# Mutations at the interface of a nanobody and an SKP1-like protein

The starting design is a nanobody (VHH) that lies across several helices and an adjoining loop of an SKP1-like protein from Alveolata.

Target sequence: MAEVKLKLVSSEGTTYEVEETVACKSQLIKNMVEDAGTAEEIPLPNVKSEILEKVIEYCRHYRDSSPQEIEKPLKSAMLSEVVPAWDANFVELEQEALFELILAANYLDIKSLLDLTCAKVASMLKGKTAEEIRRQFNIENDFTPEEEAQVREENKWAELE

Starting nanobody: EVQLVESGGGLVQPGGSLTLSCAASGSLSSFLLVAWYRQAPGKKRELVAGITITGIIDYMDSVKGRFTISRDNAKNSVYLQMNSLRAEDTAVYYCAAIELSPKGDVYWGQGTLVTVSS

Modelled complex:
């Protein structure tokens, strides 16, 4: 009757209680649950609350059904002609939010959501350079001190000479 | 720093075929998008084809059915198979990539020349 709920913690420290079947649409979370069980909070330090809410919404929508597989190549630049109306509307986001959702889908390993967000990006390609697409997402990258330190640590190995 | 290296350009007769290759110095899984652009003399650089991290593909209309973009993650390479080449396909072809990271950098290759002439 009562389903087990997981405690997902956003980058701001907000806790979301999410049904296991919904949360485990994320392969990352599924692996963590398989390794460590359901009792501990699951920190998601790279996912803002607003974006985590969007992720949970997507996973709940597809709790009992499978998302439509997206054709390659896309048959239309209009995403609403390629995916269900709900999916097309779901990714009608401000550019910053769309990019953050892409990163979250990749981090959480939610393949269908990553596919959908990538289809949105692909639908926007016509008539644009890669730089114009980057500007459209409003990608302004200010590394936090922690992120900068991590990038430097990961690169120390490559610089052994 | 990511480096992209194009190869496979050359001289080919109308109706001929070429395969362009874009080799990345790092993993293709680190890019949201890899794309081929081209620039003919006196024209602006234009998108030819793009492929996303999940394999979603788009083409410019004039190359649909003639060109095929693909990726090989094991070789960290993206390919453009160009068939039924026409004189108007003559251009320098560039590989470009958008990094999937908070930094979001855009990288370009140096280009490879394709000439379609009898």
């Amino acid at each position: 009757m009562a389903e087990v709920k997981l405690k997902l913690v956003s980058s701001e420290g907000t806790t979301y209680e999410v049904e296991e079947t919904v949360a485990c649409k994320s392969q990352l979370i599924k692996n963590m649950v398989e390794d460590a069980g359901t009792a501990e909070e699951i920190p998601l330090p790279n996912v803002k609350s607003e974006i985590l809410e969007k992720v949970i919404e997507y996973c709940r929508h597809y709790r009992d059904s499978s998302p439509q597989e997206i054709e390659k190549p896309l048959k239309s630049a209009m995403l609403s002609e390629v995916v269900p109306a709900w999916d097309a509307n779901f990714v009608e986001l401000e550019q910053e939010a769309l990019f953050e959702l892409i990163l979250a889908a990749n981090y959480l390993d939610i393949k269908s959501l990553l596919d959908l967000t990538c289809a949105k990006v692909a639908s926007m390609l016509k008539g644009k350079t890669a730089e114009e697409i980057r500007r459209q997402f409003n990608i302004e990258n200010d590394f936090t001190p922690e992120e900068e330190a991590q990038v430097r640590e990961e690169n120390k190995w490559a610089e052994l000479e | 720093e990511v480096q992209l290296v194009e190869s496979g350009g050359g001289l080919v007769q109308p109706g001929g075929s070429l395969t362009l290759s874009c080799a990345a110095s790092g993993s293709l899984s680190s890019f949201l998008l890899v794309a081929w652009y081209r620039q003919a003399p006196g024209k602006k650089r234009e998108l030819v084809a793009g492929i996303t991290i999940t394999g979603i593909i788009d083409y410019m209309d004039s190359v649909k059915g003639r060109f095929t973009i693909s990726r090989d993650n094991a070789k960290n390479s993206v390919y453009l198979q160009m068939n039924s080449l026409r004189a108007e396909d003559t251009a320098v072809y560039y590989c470009a990539a958008i990094e999937l990271s908070p930094k979001g950098d855009v990288y370009w290759g140096q280009g490879t020349l394709v000439t379609v002439s009898s």

All structures, and all judgements of whether binding rises, falls or holds, are computed rather than measured. Numbering is sequential along each chain and follows no antibody scheme.

CDR2 supplies much of the interface. Its Thr54 hydrogen-bonds to target Lys72 and Asp115, its Ile56 rests between the target's loop and Cys118 and Ala119, and its Ile57 pairs backbones with target Leu74. Leu32 of CDR1 meets target Ile102, and Leu100 of CDR3 meets target Leu103 and Asn106. Each variant is built on the best design so far, called the baseline.

## Ile53→Leu/Ile57→Leu

The Ile53→Leu/Ile57→Leu variant is predicted to bind more strongly than the starting design. Leu57 keeps the contact with target Pro73 and the backbone bond to Leu74, while Leu53 still only grazes the target. The nanobody shifts, and its Leu100 replaces Leu32 against target Ile102, so the gain may reflect overall fit. This variant becomes the baseline.

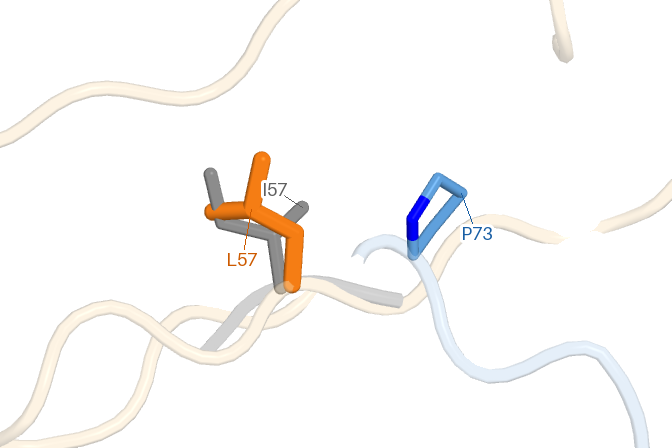
Ile57→Leu beside target Pro73, with the old side chain overlaid in gray, the new one in orange and the target in blue. Each close-up shows one of several predicted models, with close polar atoms joined by dashes; the description keeps to bonds found in a majority of the models.

## Leu57→Met/Ile98→Leu/Leu100→Phe/Pro102→Val

Against the baseline, Leu57→Met/Ile98→Leu/Leu100→Phe/Pro102→Val loses on predicted affinity. In a shifted pose, residue 98 trades target Phe99 and Leu125 for Phe137, and Val102 draws away from target Glu100 and Leu103. Met57 adds target Lys72, but the bulkier Phe100 finds no new partner. No single mutation can be blamed.

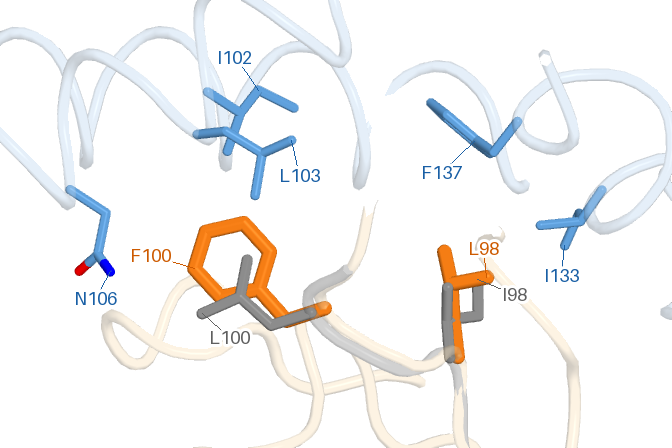
Leu100→Phe and Ile98→Leu near target Ile102, Leu103, Asn106 and Phe137.

## Pro102→Ala/Val106→Leu

With Pro102→Ala/Val106→Leu in place, modelled binding rises sharply. Ala102 loosens contact with target Glu100 and Leu103, and Leu106 leaves target Phe137 and Ile139, so local contacts do not explain the gain. It may arise elsewhere, as binder Lys44, Ile56 and Leu113 gain target Thr129, Cys118 and Trp157, respectively. Both mutations are kept.

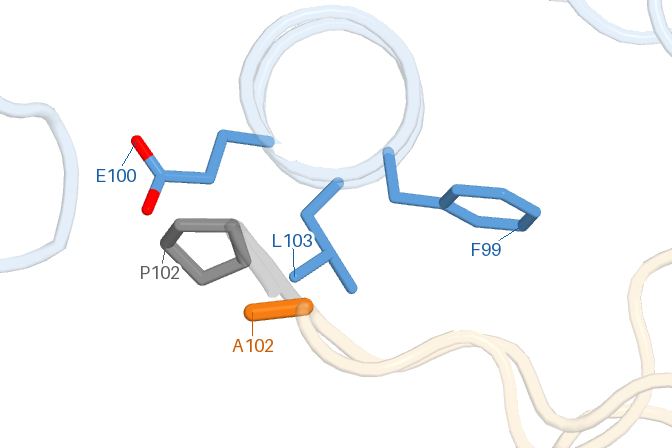
Pro102→Ala beside target Phe99, Glu100 and Leu103.

## Thr52→Ala/Gly55→Arg/Leu57→Asp/Leu100→Val

The Thr52→Ala/Gly55→Arg/Leu57→Asp/Leu100→Val variant is expected to bind far more weakly than the baseline. Asp57 keeps the backbone bond but sets a charge against the target's nonpolar Pro73. The shorter Val100 loses target Ile102 and Asn106, and binder Arg45 loses its backbone bond to target Ala130. Any of these could contribute.

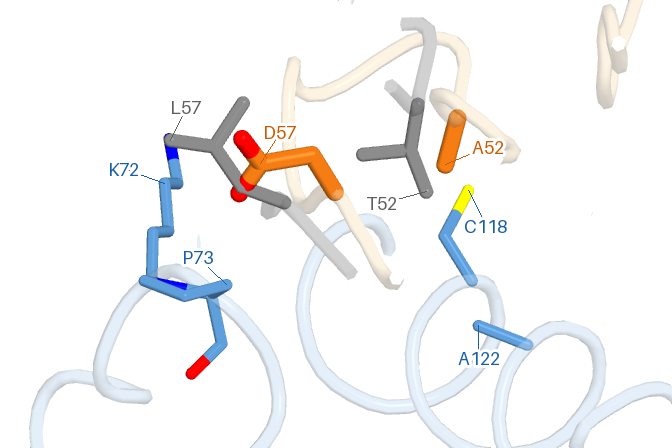
Leu57→Asp and Thr52→Ala with target Lys72, Pro73, Cys118 and Ala122.

## Leu32→Val/Leu53→His/Ile56→Lys/Ser101→Trp

Against the baseline, Leu32→Val/Leu53→His/Ile56→Lys/Ser101→Trp loses heavily on computed affinity. The variant cannot be placed reliably, so its contacts are unknown. In the baseline, Leu32 covers target Phe99, Ile102 and Val121, and Ile56 nestles against target Leu74, Cys118 and Ala119. Shortening the first and charging the second plausibly disrupts both patches.

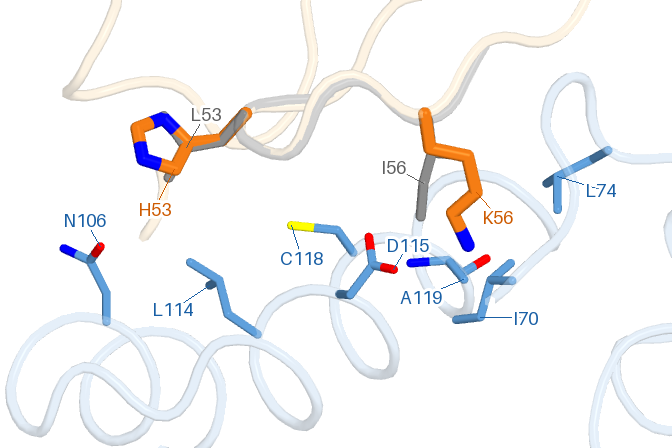
Ile56→Lys and Leu53→His laid onto the baseline pose, near target Leu74, Leu114, Asp115 and Cys118.

## Leu33→Phe/Leu100→Val/Ser101→Phe/Lys103→Arg

With Leu33→Phe/Leu100→Val/Ser101→Phe/Lys103→Arg in place, predicted binding falls steeply. The nanobody moves, Phe33 loses target Ala122, and Val100 again retains only target Leu103. Phe101 also settles on that leucine, apparently without making up for the lost packing.

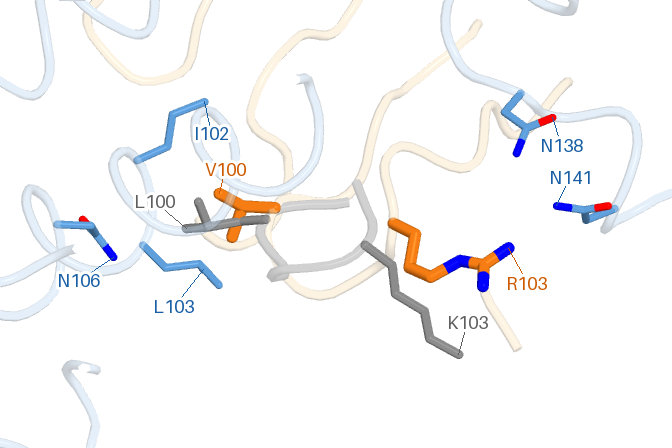
Lys103→Arg and Leu100→Val with target Ile102, Leu103, Asn106 and Asn138.

## Phe31→Leu/Leu33→Ala/Asp58→Ile/Asp105→Glu

The Phe31→Leu/Leu33→Ala/Asp58→Ile/Asp105→Glu variant is predicted to bind more strongly than the baseline. Where Asp58 forms a salt bridge with target Lys126, Ile58 lies against that lysine and also target Leu74, Ala122 and Leu125. Covering this nonpolar patch probably outweighs the lost charge pair. Ala33 retreats from the same patch, and neither Leu31 nor Glu105 holds a lasting contact. All four mutations are carried forward.

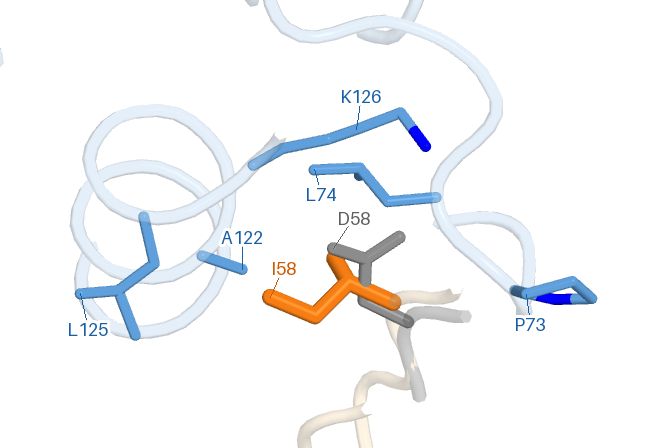
Asp58→Ile among target Pro73, Leu74, Ala122, Leu125 and Lys126.

## Leu53→Ile/Leu57→Ile/Ile58→Asp/Ala102→Pro

Against the baseline, Leu53→Ile/Leu57→Ile/Ile58→Asp/Ala102→Pro loses on modelled affinity. Asp58 regains the salt bridge but gives up target Leu74, Ala122 and Leu125, and Ile53 leaves target Leu114. These losses seem to outweigh the contact Pro102 makes with target Leu103.

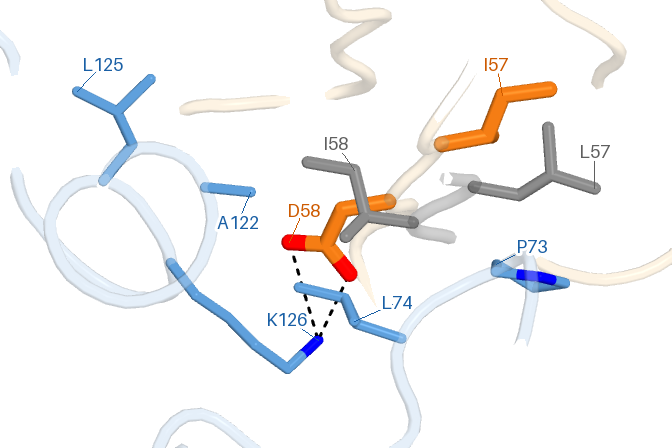
Ile58→Asp and Leu57→Ile with target Pro73, Leu74, Ala122, Leu125 and Lys126.

## Ala102→Met/Gly104→Leu

With Ala102→Met/Gly104→Leu in place, computed binding stays about level. Met102 spreads over target Glu96, Phe99, Glu100 and Leu103, and Leu104 reaches target Gln95 and Phe99, where the smaller residues only brush the surface. This partly charged area may offer nonpolar side chains little reward. The baseline is unchanged.

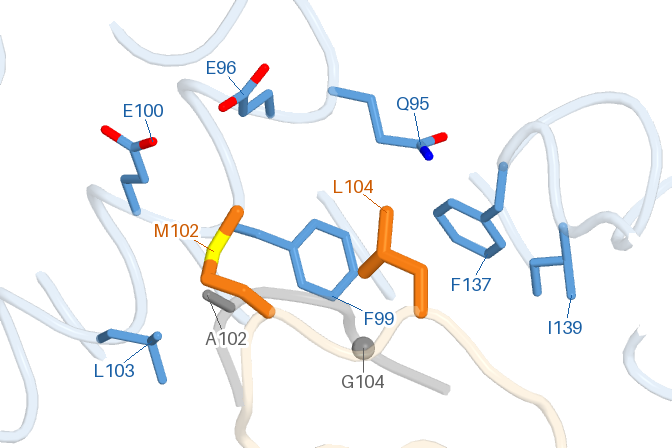
Ala102→Met and Gly104→Leu near target Gln95, Glu96, Phe99, Glu100 and Leu103.

## Ser30→Asn/Ala102→Pro

The Ser30→Asn/Ala102→Pro variant is expected to bind about as well as the baseline and is not adopted. Residue 30 has no stable partner in either form, and Pro102 leans on target Leu103. Tolerance of proline here suggests that its removal alone does not explain the earlier gain from Pro102→Ala/Val106→Leu.

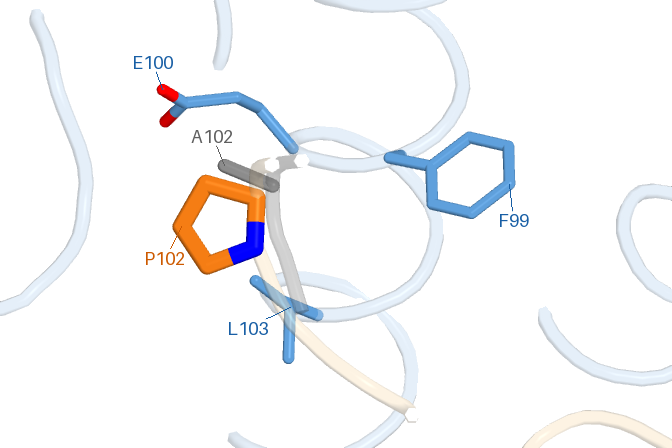
Ala102→Pro beside target Phe99, Glu100 and Leu103.

## Ile56→Lys/Ser101→Asn

Against the baseline, Ile56→Lys/Ser101→Asn loses by a wide margin on predicted affinity. Lys56 reaches target Ile70 and forms a salt bridge with Asp115, but abandons target Leu74, Cys118 and Ala119. Binder Thr54 also loses its hydrogen bond to target Lys72. Asn101 touches as lightly as serine does, making position 56 the likelier cause.

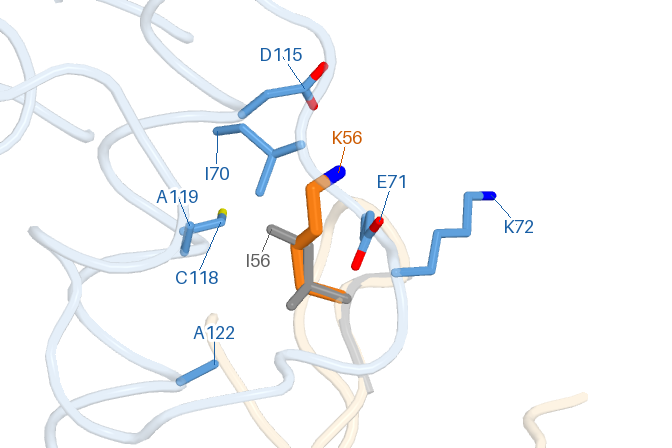
Ile56→Lys among target Ile70, Lys72, Asp115, Cys118 and Ala119.

## Leu32→Pro/Gly55→Gln/Tyr59→Val/Ser101→Pro

With Leu32→Pro/Gly55→Gln/Tyr59→Val/Ser101→Pro in place, modelled binding falls sharply. Pro32 keeps target Val121 but loses Phe99 and Ile102. Val59 lacks the tyrosine's contact with target Pro73 and its hydrogen bond to Lys126. Two new prolines and the loss of a glycine may also strain the binder's loops.

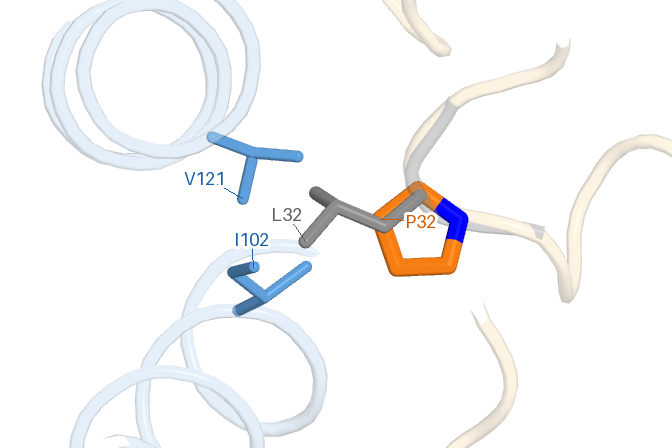
Leu32→Pro beside target Ile102 and Val121.

## Ser30→Asp/Leu57→Ile/Ile58→Asp/Ala102→Pro

The Ser30→Asp/Leu57→Ile/Ile58→Asp/Ala102→Pro variant is predicted to bind more weakly than the baseline. Asp58 again exchanges nonpolar packing for a salt bridge, Ile57 slips off target Pro73, and binder Tyr59 loses its bond to target Lys126. Asp30 finds no partner, so the cost probably lies in CDR2.

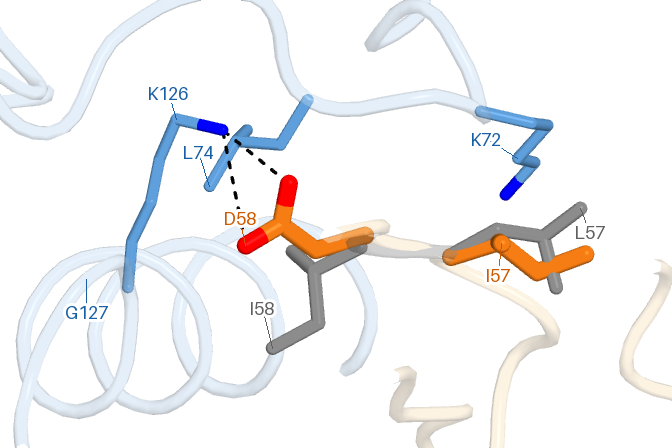
Ile58→Asp and Leu57→Ile with target Lys72, Leu74, Lys126 and Gly127.

## Leu53→Ile/Ile58→Asn/Ala102→Pro/Gly104→Ser

Against the baseline, Leu53→Ile/Ile58→Asn/Ala102→Pro/Gly104→Ser loses on computed affinity. Asn58 hydrogen-bonds to the backbone of target Ala122 but releases target Leu74 and Leu125. A neutral polar group thus seems a poor substitute too, although Ile53 also loses target Leu114.

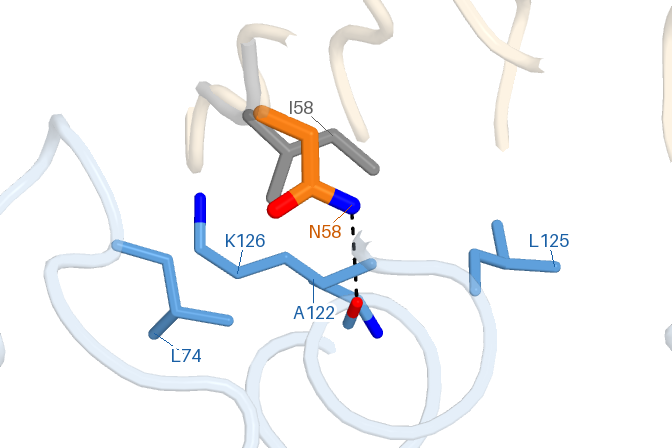
Ile58→Asn among target Leu74, Ala122, Leu125 and Lys126.

## Ile56→Tyr/Ser101→Trp

With Ile56→Tyr/Ser101→Trp in place, predicted binding falls steeply. Tyr56 touches more of the target and hydrogen-bonds to its Asp115, while Trp101 rests on target Leu103. However, the pose shifts, and binder Thr52, Thr54 and Ile58 lose packing against target Cys118, Asp115 and Leu74, respectively. The large rings may displace CDR2.

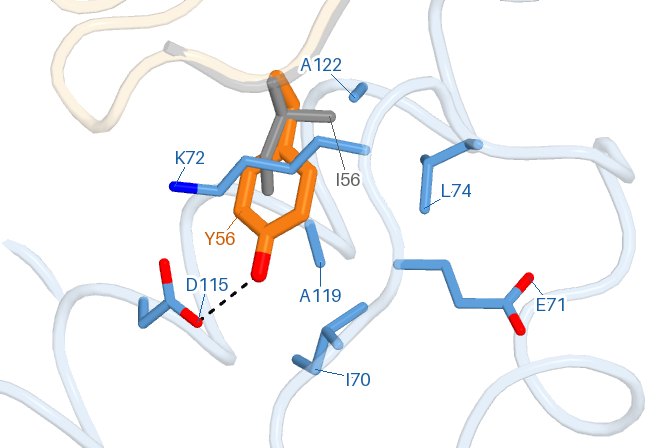
Ile56→Tyr among target Ile70, Lys72, Leu74, Asp115 and Ala119.

## Leu57→Ile/Ile58→Asp

The Leu57→Ile/Ile58→Asp variant is expected to bind more weakly than the baseline. Ile57 preserves the leucine's contacts, whereas Asp58 holds only target Lys126, and binder Tyr59 loses its bond to that lysine. This is the clearest sign that position 58 prefers a nonpolar side chain, though it is never mutated alone.

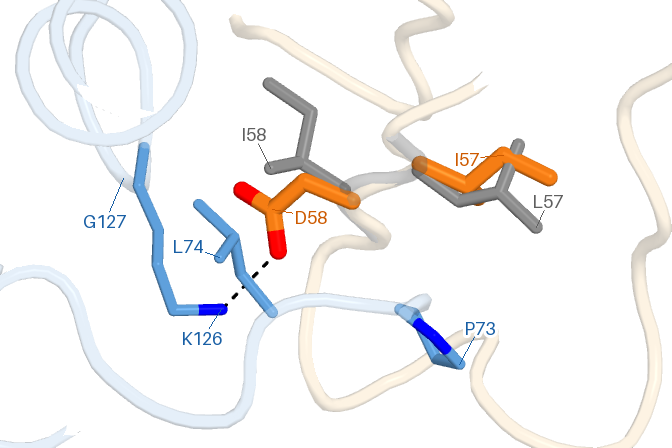
Ile58→Asp and Leu57→Ile with target Pro73, Leu74, Lys126 and Gly127.

## Final design and the target's preferences

The best design combines Ile53→Leu/Ile57→Leu, Pro102→Ala/Val106→Leu and Phe31→Leu/Leu33→Ala/Asp58→Ile/Asp105→Glu. Its interface is confidently modelled, and its predicted binding is far stronger than that of the starting design.

Final nanobody: EVQLVESGGGLVQPGGSLTLSCAASGSLSSLLAVAWYRQAPGKKRELVAGITLTGILIYMDSVKGRFTISRDNAKNSVYLQMNSLRAEDTAVYYCAAIELSAKGELYWGQGTLVTVSS

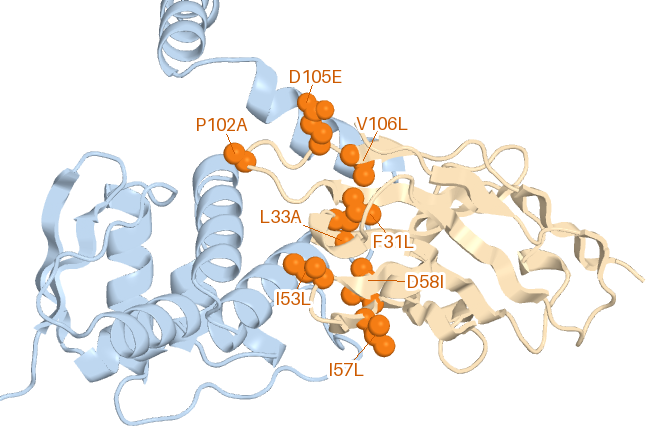
The final complex, with the target in pale blue, the nanobody in pale orange and the mutated side chains as orange spheres.

The predictions favor an interface carried by a largely aliphatic CDR2. Binder Ile56 covers target Leu74, Cys118 and Ala119, while binder Ile58 extends that patch to target Ala122 and Leu125. Around them, binder Leu53 meets target Leu114, and binder Thr54, Leu57 and Tyr59 supply hydrogen bonds. Leucine appears to suit binder positions 32 and 100, facing target Phe99, Ile102 and Leu103, whereas positions 30, 102 and 104 tolerate some change.

The predictions disfavor lysine or tyrosine at binder position 56, aspartate or asparagine at 58, and shorter side chains at 32 or 100. Replacing binder Gly55 or Ser101 also always accompanies a large loss, though all these preferences are inferred from combined mutations. On this target, well-fitted nonpolar packing appears to be worth more than a salt bridge or hydrogen bond gained at its expense.